# Antibody Fv mutations against a DUF503 domain-containing protein

The binder covers a patch of helices, loops and strands on a DUF503 domain-containing protein from a Marinimicrobia bacterium. This surface mixes charged side chains with hydrophobic ones. Every structure and outcome here is a computed prediction that has not been tested in the lab.

Target sequence: MAVGILHLELRLLSPRSLKEKRSILKPLKNYLQKTHGVSVAEVEHQDSWQLTGLEIALVSNDRSFLQTALSQLSRSLENKFPVMLSREQVELR

Starting Fv: VH: EVQLQQSGAEVVRSGASVKLSCTASGFGNFFTAYHWVKQRPEKGLEWIGWITQRGSKHYVPKFQGKATMTADTSSNTAYLQLSSLTSEDTAVYYCNAYFFDDDSLDEYWGQGTLVTVSA VL: DIVMTQSQKFMSTSVGDRVSITCKASQNVYVLLAWYQQKPGQSPKLMIYSLDIRHTGVPDRFTGSGSGTDFTLTISNMQSEDLADYFCQQYFMLPQTFGAGTKLELK

This is the structural model for those sequences.
Amino acid sequence: MAVGILHLELRLLSPRSLKEKRSILKPLKNYLQKTHGVSVAEVEHQDSWQLTGLEIALVSNDRSFLQTALSQLSRSLENKFPVMLSREQVELR
Amino acid sequence: EVQLQQSGAEVVRSGASVKLSCTASGFGNFFTAYHWVKQRPEKGLEWIGWITQRGSKHYVPKFQGKATMTADTSSNTAYLQLSSLTSEDTAVYYCNAYFFDDDSLDEYWGQGTLVTVSA
Amino acid sequence: DIVMTQSQKFMSTSVGDRVSITCKASQNVYVLLAWYQQKPGQSPKLMIYSLDIRHTGVPDRFTGSGSGTDFTLTISNMQSEDLADYFCQQYFMLPQTFGAGTKLELK
């Protein structure tokens, strides 16, 4: 049994205020939870409308699955939301 | 002063390809992505996709295979190549981008490039 | 894709009138809704963003309003220079999408 943690920093391409950021982030987090079965929280850049730092967690007994599933999330987000990957790191525990 | 300068108008044969350019100048150290937009009078504005300076890109499915976006970081130029041209490709093509200037994000549009596809 | 519908393709108006242009989104786009003005031979000009915020230099006779999926651009005291095409745009999800436009014409 392992826990995969994805540390993800995204640049938000469209928001011009914290209000607009929140309007994108809430559906984005729900999308991750509903579509990919992950737990997600914003952990960095809460006061910036230009950036968000997310921590994303998934549990499985298959470490190869965790690596693959988490490594694909940034592209999934870039394909659906107006965001751009700034930094990505996968950690298995 | 931020500017997006696009290449000049093109008249090209049906079946040929064309490569359009959009050069960014006057911006600070921050740059998001180029967006490409097609406009025909009766069809309005259609978003083609976006490309970052690092080469990450997204195409609307309708334009996959038709459009190829590239970017050259050294010249701050984005390119849009349109292949297998037909009369449906006759349009004005715009680039636009959001630029960061210290404390603000603002939107800039290029002047547009008319592509005319002849039989 | 999120479809943006402007049901009126043309609107006849007179100088001094109050004009309302409508736009409907196929799903909630929150406040990530913009309005553009375009005149012949020119690129689009951003008028309103974030639902109701005027872009720099836009006269205060232009107001954006709406909620959920129904949005309105209102021009109070319409001027001759306001005769143009007006497009709504959602920038909430990819692909970003535009309405087909509403052209203001003189009666």
């Amino acid at each position: 049994m392992a826990v995969g943690i994805l540390h993800l920093e995204l640049r938000l391409l469209s928001p011009r205020s914290l209000k607009e950021k929140r309007s994108i982030l809430k559906p984005l987090k729900n999308y991750l939870q509903k579509t990919h079965g992950v737990s997600v929280a914003e952990v960095e850049h809460q006061d910036s409308w230009q950036l968000t730092g997310l921590e994303i967690a998934l549990v499985s007994n298959d470490r190869s699955f965790l690596q693959t599933a988490l490594s694909q999330l940034s592209r999934s987000l870039e394909n659906k939301f107006p965001v751009m990957l700034s930094r990505e790191q996968v950690e298995l525990r | 002063e931020v500017q997006l300068q696009q290449s000049g108008a093109e008249v090209v044969r049906s079946g040929a390809s064309v490569k359009l350019s959009c050069t960014a100048s006057g911006f600070g150290n921050f740059f998001t992505a180029y967006h490409w937009v097609k406009q025909r009078p009766e069809k309005g504005l259609e978003w083609i996709g976006w490309i970052t300076q690092r080469g990450s890109k997204h195409y609307v499915p309708k334009f996959q295979g038709k459009a190829t976006m590239t970017a050259d970081t050294s010249s701050n130029t984005a390119y849009l190549q349109l292949s297998s041209l037909t009369s449906e490709d006759t349009a004005v093509y715009y680039c636009n981008a959001y630029f960061f200037d210290d404390d603000s994000l603002d939107e800039y549009w290029g002047q547009g490039t008319l592509v005319t596809v002849s039989a | 894709d999120i479809v943006m519908t402007q049901s009126q393709k043309f609107m006849s108006t007179s100088v001094g009138d109050r004009v309302s242009i409508t736009c409907k989104a196929s799903q909630n786009v929150y406040v990530l809704l913009a309005w553009y003005q375009q005149k012949p031979g020119q690129s689009p000009k951003l008028m309103i963003y974030s639902l109701d915020i005027r872009h720099t230099g836009v006269p205060d006779r232009f107001t954006g309003s709406g909620s959920g999926t129904d949005f309105t651009l209102t021009i109070s005291n319409m001027q001759s220079e306001d005769l143009a095409d007006y497009f709504c745009q959602q920038y909430f999800m990819l692909p970003q999408t535009f309405g087909a436009g509403t052209k203001l014409e003189l009666k």

Residues are numbered sequentially along each chain, and binder residues are marked VH or VL. Each candidate is built from and compared with the parent sequence, meaning the best design up to that point.

## VH D102E + L105W

Both mutations lie in CDR-H3. The starting Fv has no reliably predicted pose, so neither old residue has contacts to assign. Adding D102E + L105W is predicted to make binding tighter, and this candidate becomes the parent sequence.

VH W105 lies against target R16, while VH E102 only grazes target W49. A broad indole ring is a good partner for arginine and may help anchor the loop, although the two mutations are not tested separately.

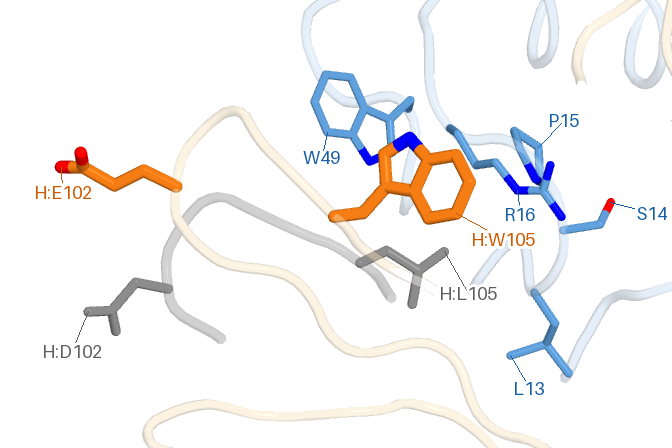
VH D102E + L105W near target R16 and W49, with old side chains in gray, new ones in orange and target residues in blue. These views use one predicted model apiece and draw its polar contacts as dashes; the discussion ignores those that don't recur across predictions.

## VH F31R

VH F31, in CDR-H1, has no consistent contact with the target in this parent. The expected effect of F31R is that binding gets neither stronger nor weaker, and the parent sequence stays.

The arginine rests against target R11, bringing like charges together. Repulsion may cancel whatever the added contact is worth.

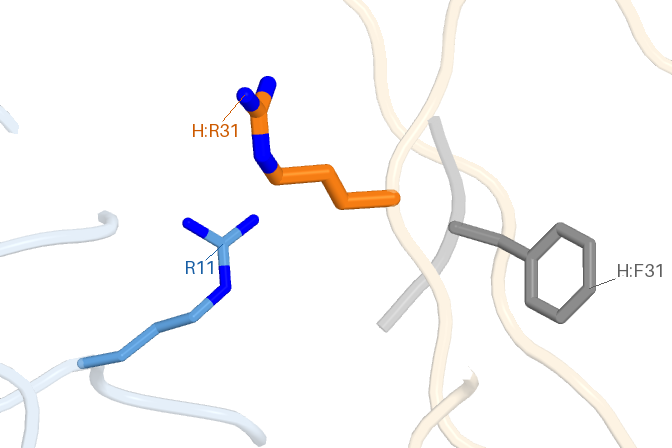
VH F31R beside target R11.

## VL F92L

VL F92, in CDR-L3, sits against I24 and P27 on a target helix. After F92L, the binder is predicted to bind much more tightly, and the mutation is carried forward.

Leucine touches the same residues. Nearby, VL Y30 gains contact with target K26, and VL Y91 gives up a backbone hydrogen bond to target S14. The contacts alone do not explain so large a gain, but a smaller hydrophobic side chain may let VL settle better against the helix.

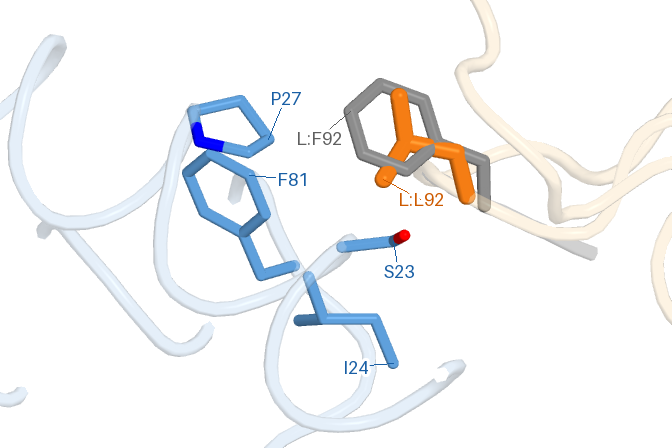
VL F92L with target S23, I24, P27 and F81.

## VL V31H + Y91E

VL V31, in CDR-L1, touches target E20. VL Y91, in CDR-L3, lies against target R16 and E20 and hydrogen bonds to both. The predicted change in binding for V31H + Y91E is a large decrease, so the parent sequence is kept.

The candidate has no dependable pose. Glutamate removes the ring at VL 91 and would put negative charge near target E20, while histidine adds bulk at VL 31. Either could contribute.

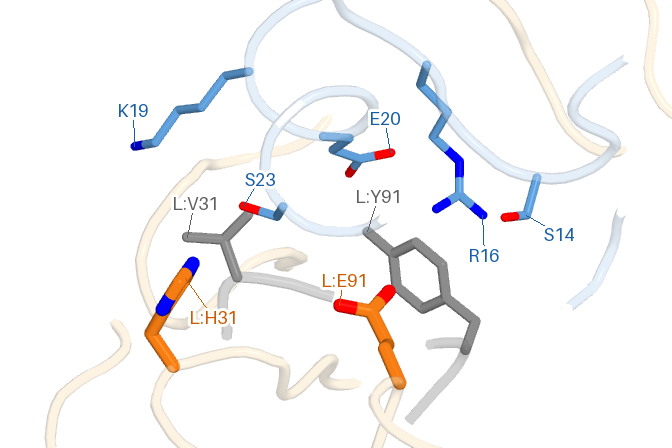
VL V31H + Y91E, overlaid on the parent's pose, with target R16, K19, E20 and S23.

## VH R54E

VH R54, in CDR-H2, leans on M84 in a target strand. Adding R54E is expected to make binding weaker, and the mutation is dropped.

Glutamate finds no lasting partner. VH F100 gains contact with target Q50, but VL Y30 leaves target K26 and VL Y91 loses its hydrogen bond to target R16. Arginine's longer side chain probably covers methionine better, and the changes in VL suggest that the whole Fv shifts.

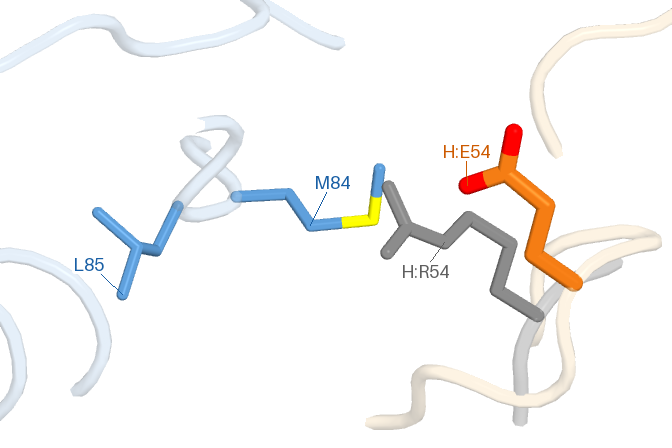
VH R54E near target M84 and L85.

## VL Y91F

This mutation removes only the hydroxyl from VL Y91, which contacts and hydrogen bonds to target R16 and E20. The modelled effect of Y91F is that binding gets much weaker, and the parent sequence is unchanged.

No clear pose remains. Because the ring is still present, the result suggests that this charged spot needs the hydroxyl's hydrogen bonding as well as aromatic packing.

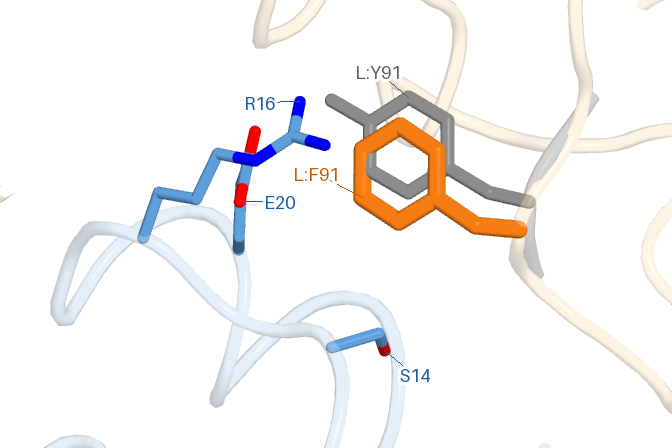
VL Y91F with target S14, R16 and E20.

## VL Y49P

VL Y49 is a framework residue just before CDR-L2 that rests against target R16. After Y49P, the binder is expected to bind far more loosely, so tyrosine stays.

The Fv can no longer be placed with confidence. Proline takes away the aromatic surface beside the arginine and may also distort the backbone leading into the loop.

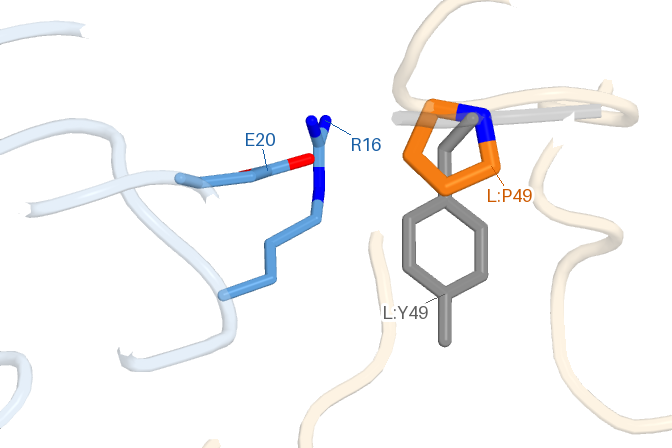
VL Y49P, overlaid on the parent's pose, with target R16 and E20.

## VL Y91D

Here a short acid replaces VL Y91, the residue bridging target R16 and E20. The predicted change in binding for Y91D is a steep decrease, and the candidate is set aside.

The pose is again uncertain. Aspartate might pair with arginine in principle, but it lacks tyrosine's reach and would lie near target E20. Taken with the phenylalanine and glutamate candidates, this suggests that the site needs ring and hydroxyl together.

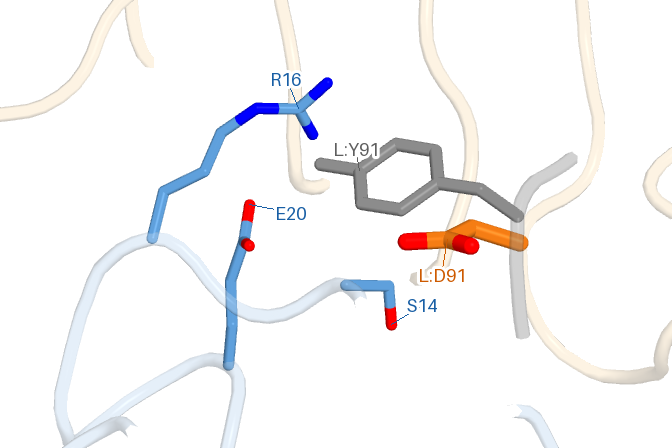
VL Y91D, overlaid on the parent's pose, with target S14, R16 and E20.

## VL V31T + Y49F

In the parent sequence, VL V31 contacts target E20 and VL Y49 contacts target R16. Adding V31T + Y49F is predicted to make binding weaker, and neither mutation is kept.

VL F49 still lies against target R16, whereas VL T31 only brushes target S23. The cost could come from the lost contact with target E20, the missing tyrosine hydroxyl, or both.

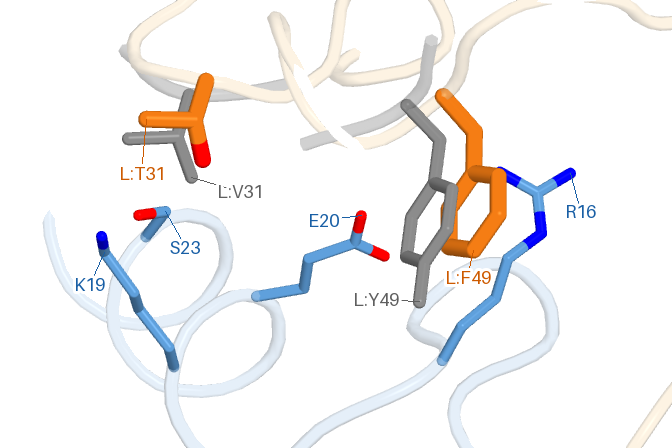
VL V31T + Y49F with target R16, K19, E20 and S23.

## VH F31H + VL Y30N

In the current parent, VH F31 touches target R11, L13 and M84. VL Y30, in CDR-L1, lies along target S23, K26 and P27. The expected effect of F31H + Y30N is that binding gets much weaker, so the parent sequence stands.

VH H31 keeps only target R11, VL N30 keeps only target S23, and VL V31 comes away from target E20. Both replacements are smaller and more polar, so lost hydrophobic packing is a plausible cause, though its division between the chains is unknown.

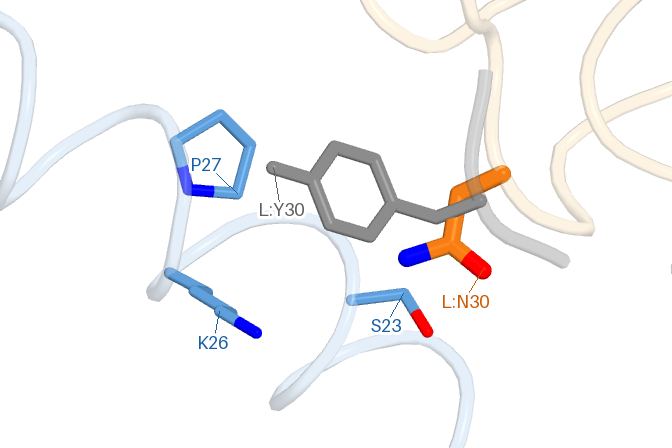
VL Y30N with target S23, K26 and P27.

## VL M93Y

VL M93, in CDR-L3, contacts target K80 and F81. After M93Y, the binder is predicted to bind more tightly, and this candidate is the new parent sequence.

Tyrosine keeps those partners, and VH W50 now reaches target M84. A rigid ring may fit the lysine's aliphatic chain and the neighboring phenylalanine better than flexible methionine does.

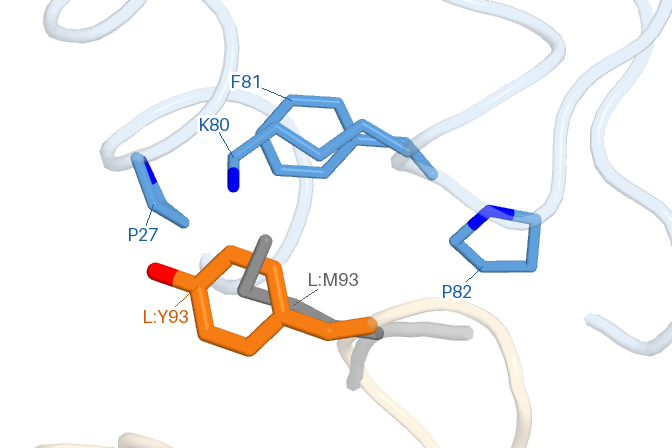
VL M93Y with target P27, K80, F81 and P82.

## VL L32R + L94K

VL L32, in CDR-L1, sits on target E20, S23 and I24. VL L94, in CDR-L3, nestles against target N79, K80, F81 and P82, with a main-chain hydrogen bond to K80. The predicted change in binding for L32R + L94K is a large decrease, and both leucines are retained.

The candidate lacks a well-defined pose. Both mutations put long, charged side chains into closely packed positions, which is probably costly even with target E20 nearby. Their separate effects are unknown.

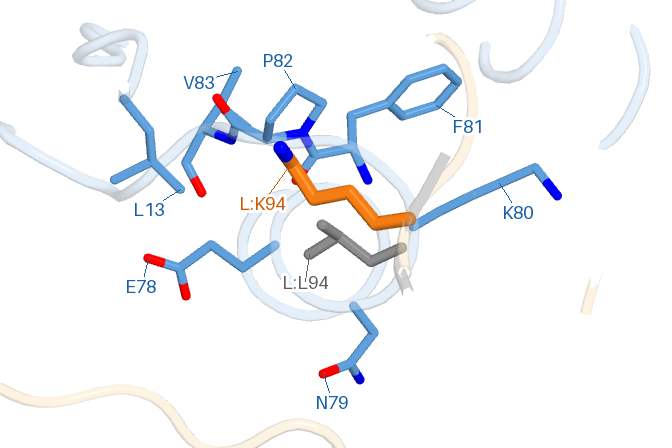
VL L94K, overlaid on the parent's pose, with target N79, K80, F81 and P82.

## VL Y49D

This candidate puts an acid in place of VL Y49, whose ring flanks target R16. Adding Y49D is expected to make binding much weaker, and it is not carried forward.

No trustworthy pose emerges, so opposite charge does not appear to substitute for the ring. At VL 49, aspartate and proline both lose the pose, while the candidate with phenylalanine keeps it. That pattern points to aromatic packing against the arginine.

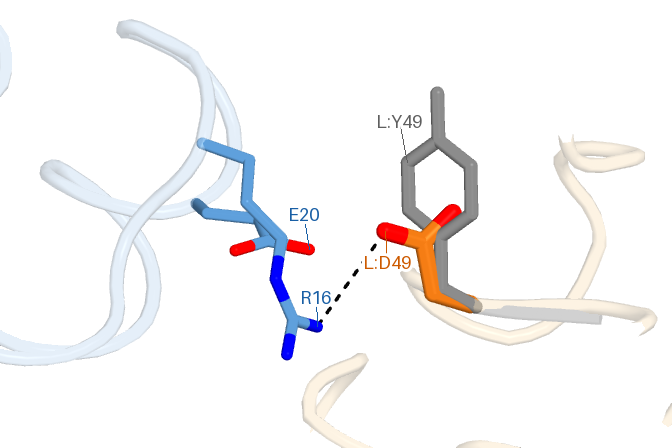
VL Y49D with target R16 and E20.

## VL V31E

VL V31 has only a glancing contact with target S23 in this parent. The computed effect of V31E is that binding stays about the same, and the parent sequence keeps valine.

Glutamate hydrogen bonds to target S23, but VL S50 loses contact with target E20. These changes may offset each other, and an exposed hydrogen bond often adds little because water can fill the same role.

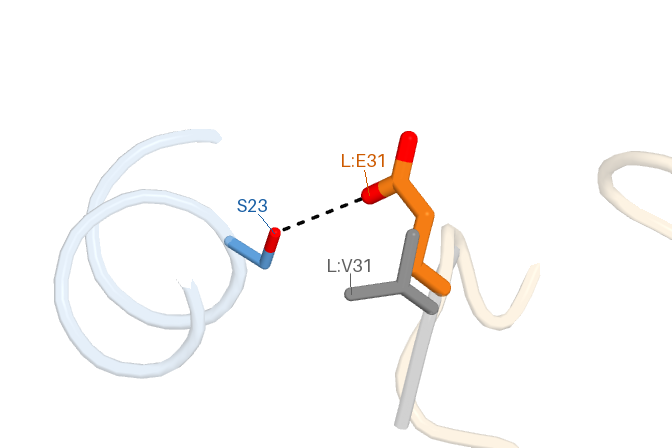
VL V31E beside target S23.

## VH S56K + D103N

VH S56, in CDR-H2, just reaches target M84, and VH D103, in CDR-H3, has no persistent target contact. After S56K + D103N, the binder is expected to bind more tightly, and both mutations are kept.

VH K56 lies across target M84 and forms a salt bridge with target E78, while VH N103 still has no regular partner. Lysine suits this spot by offering a hydrocarbon stem and a charged tip. It is the more visible explanation, but removing the charge at VH 103 may also matter.

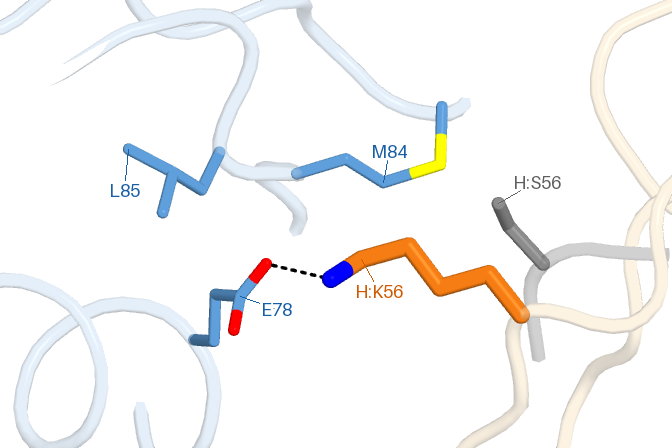
VH S56K with target E78, M84 and L85.

## The resulting design

The best design overall carries VH S56K + D102E + D103N + L105W and VL F92L + M93Y. It has a confidently modelled interface and is predicted to bind far more tightly than the starting Fv.

Final Fv: VH: EVQLQQSGAEVVRSGASVKLSCTASGFGNFFTAYHWVKQRPEKGLEWIGWITQRGKKHYVPKFQGKATMTADTSSNTAYLQLSSLTSEDTAVYYCNAYFFDENSWDEYWGQGTLVTVSA VL: DIVMTQSQKFMSTSVGDRVSITCKASQNVYVLLAWYQQKPGQSPKLMIYSLDIRHTGVPDRFTGSGSGTDFTLTISNMQSEDLADYFCQQYLYLPQTFGAGTKLELK

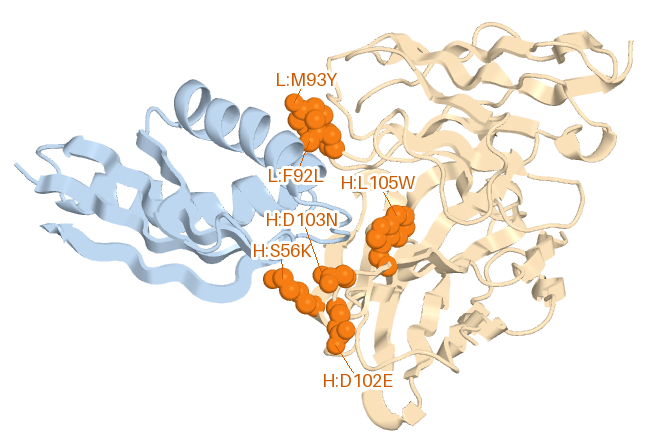
The whole final complex, with the target in pale blue, the binder in pale orange and side chains that differ from the start as orange spheres.

## What this target wants from a binder

The predictions favor aromatic side chains around target R16, supplied by VL Y49, VL Y91, VH Y98 and VH W105, with a salt bridge from VH E107. VL 91 appears to need tyrosine specifically, for hydrogen bonding to target R16 and E20. VL S50 also hydrogen bonds to target E20.

Along the target surface from S23 to P27 and from N79 to P82, they favor hydrophobic packing of the right size: leucine at VL 32, 92 and 94, and tyrosine at VL 30 and 93. Target L13 is covered by VH T32, H35 and W50. Near target M84 and E78, the favored designs have long, basic side chains at VH 54 and 56.

The predictions argue against acids at VL 49, VL 91 or VH 54, proline at VL 49, and removal of the VL Y91 hydroxyl. They also disfavor charging VL 32 and 94 together, or replacing the rings at VH 31 and VL 30 together with smaller polar groups. A new contact at the rim, such as that of VH R31 or VL E31, is not by itself enough to improve predicted binding.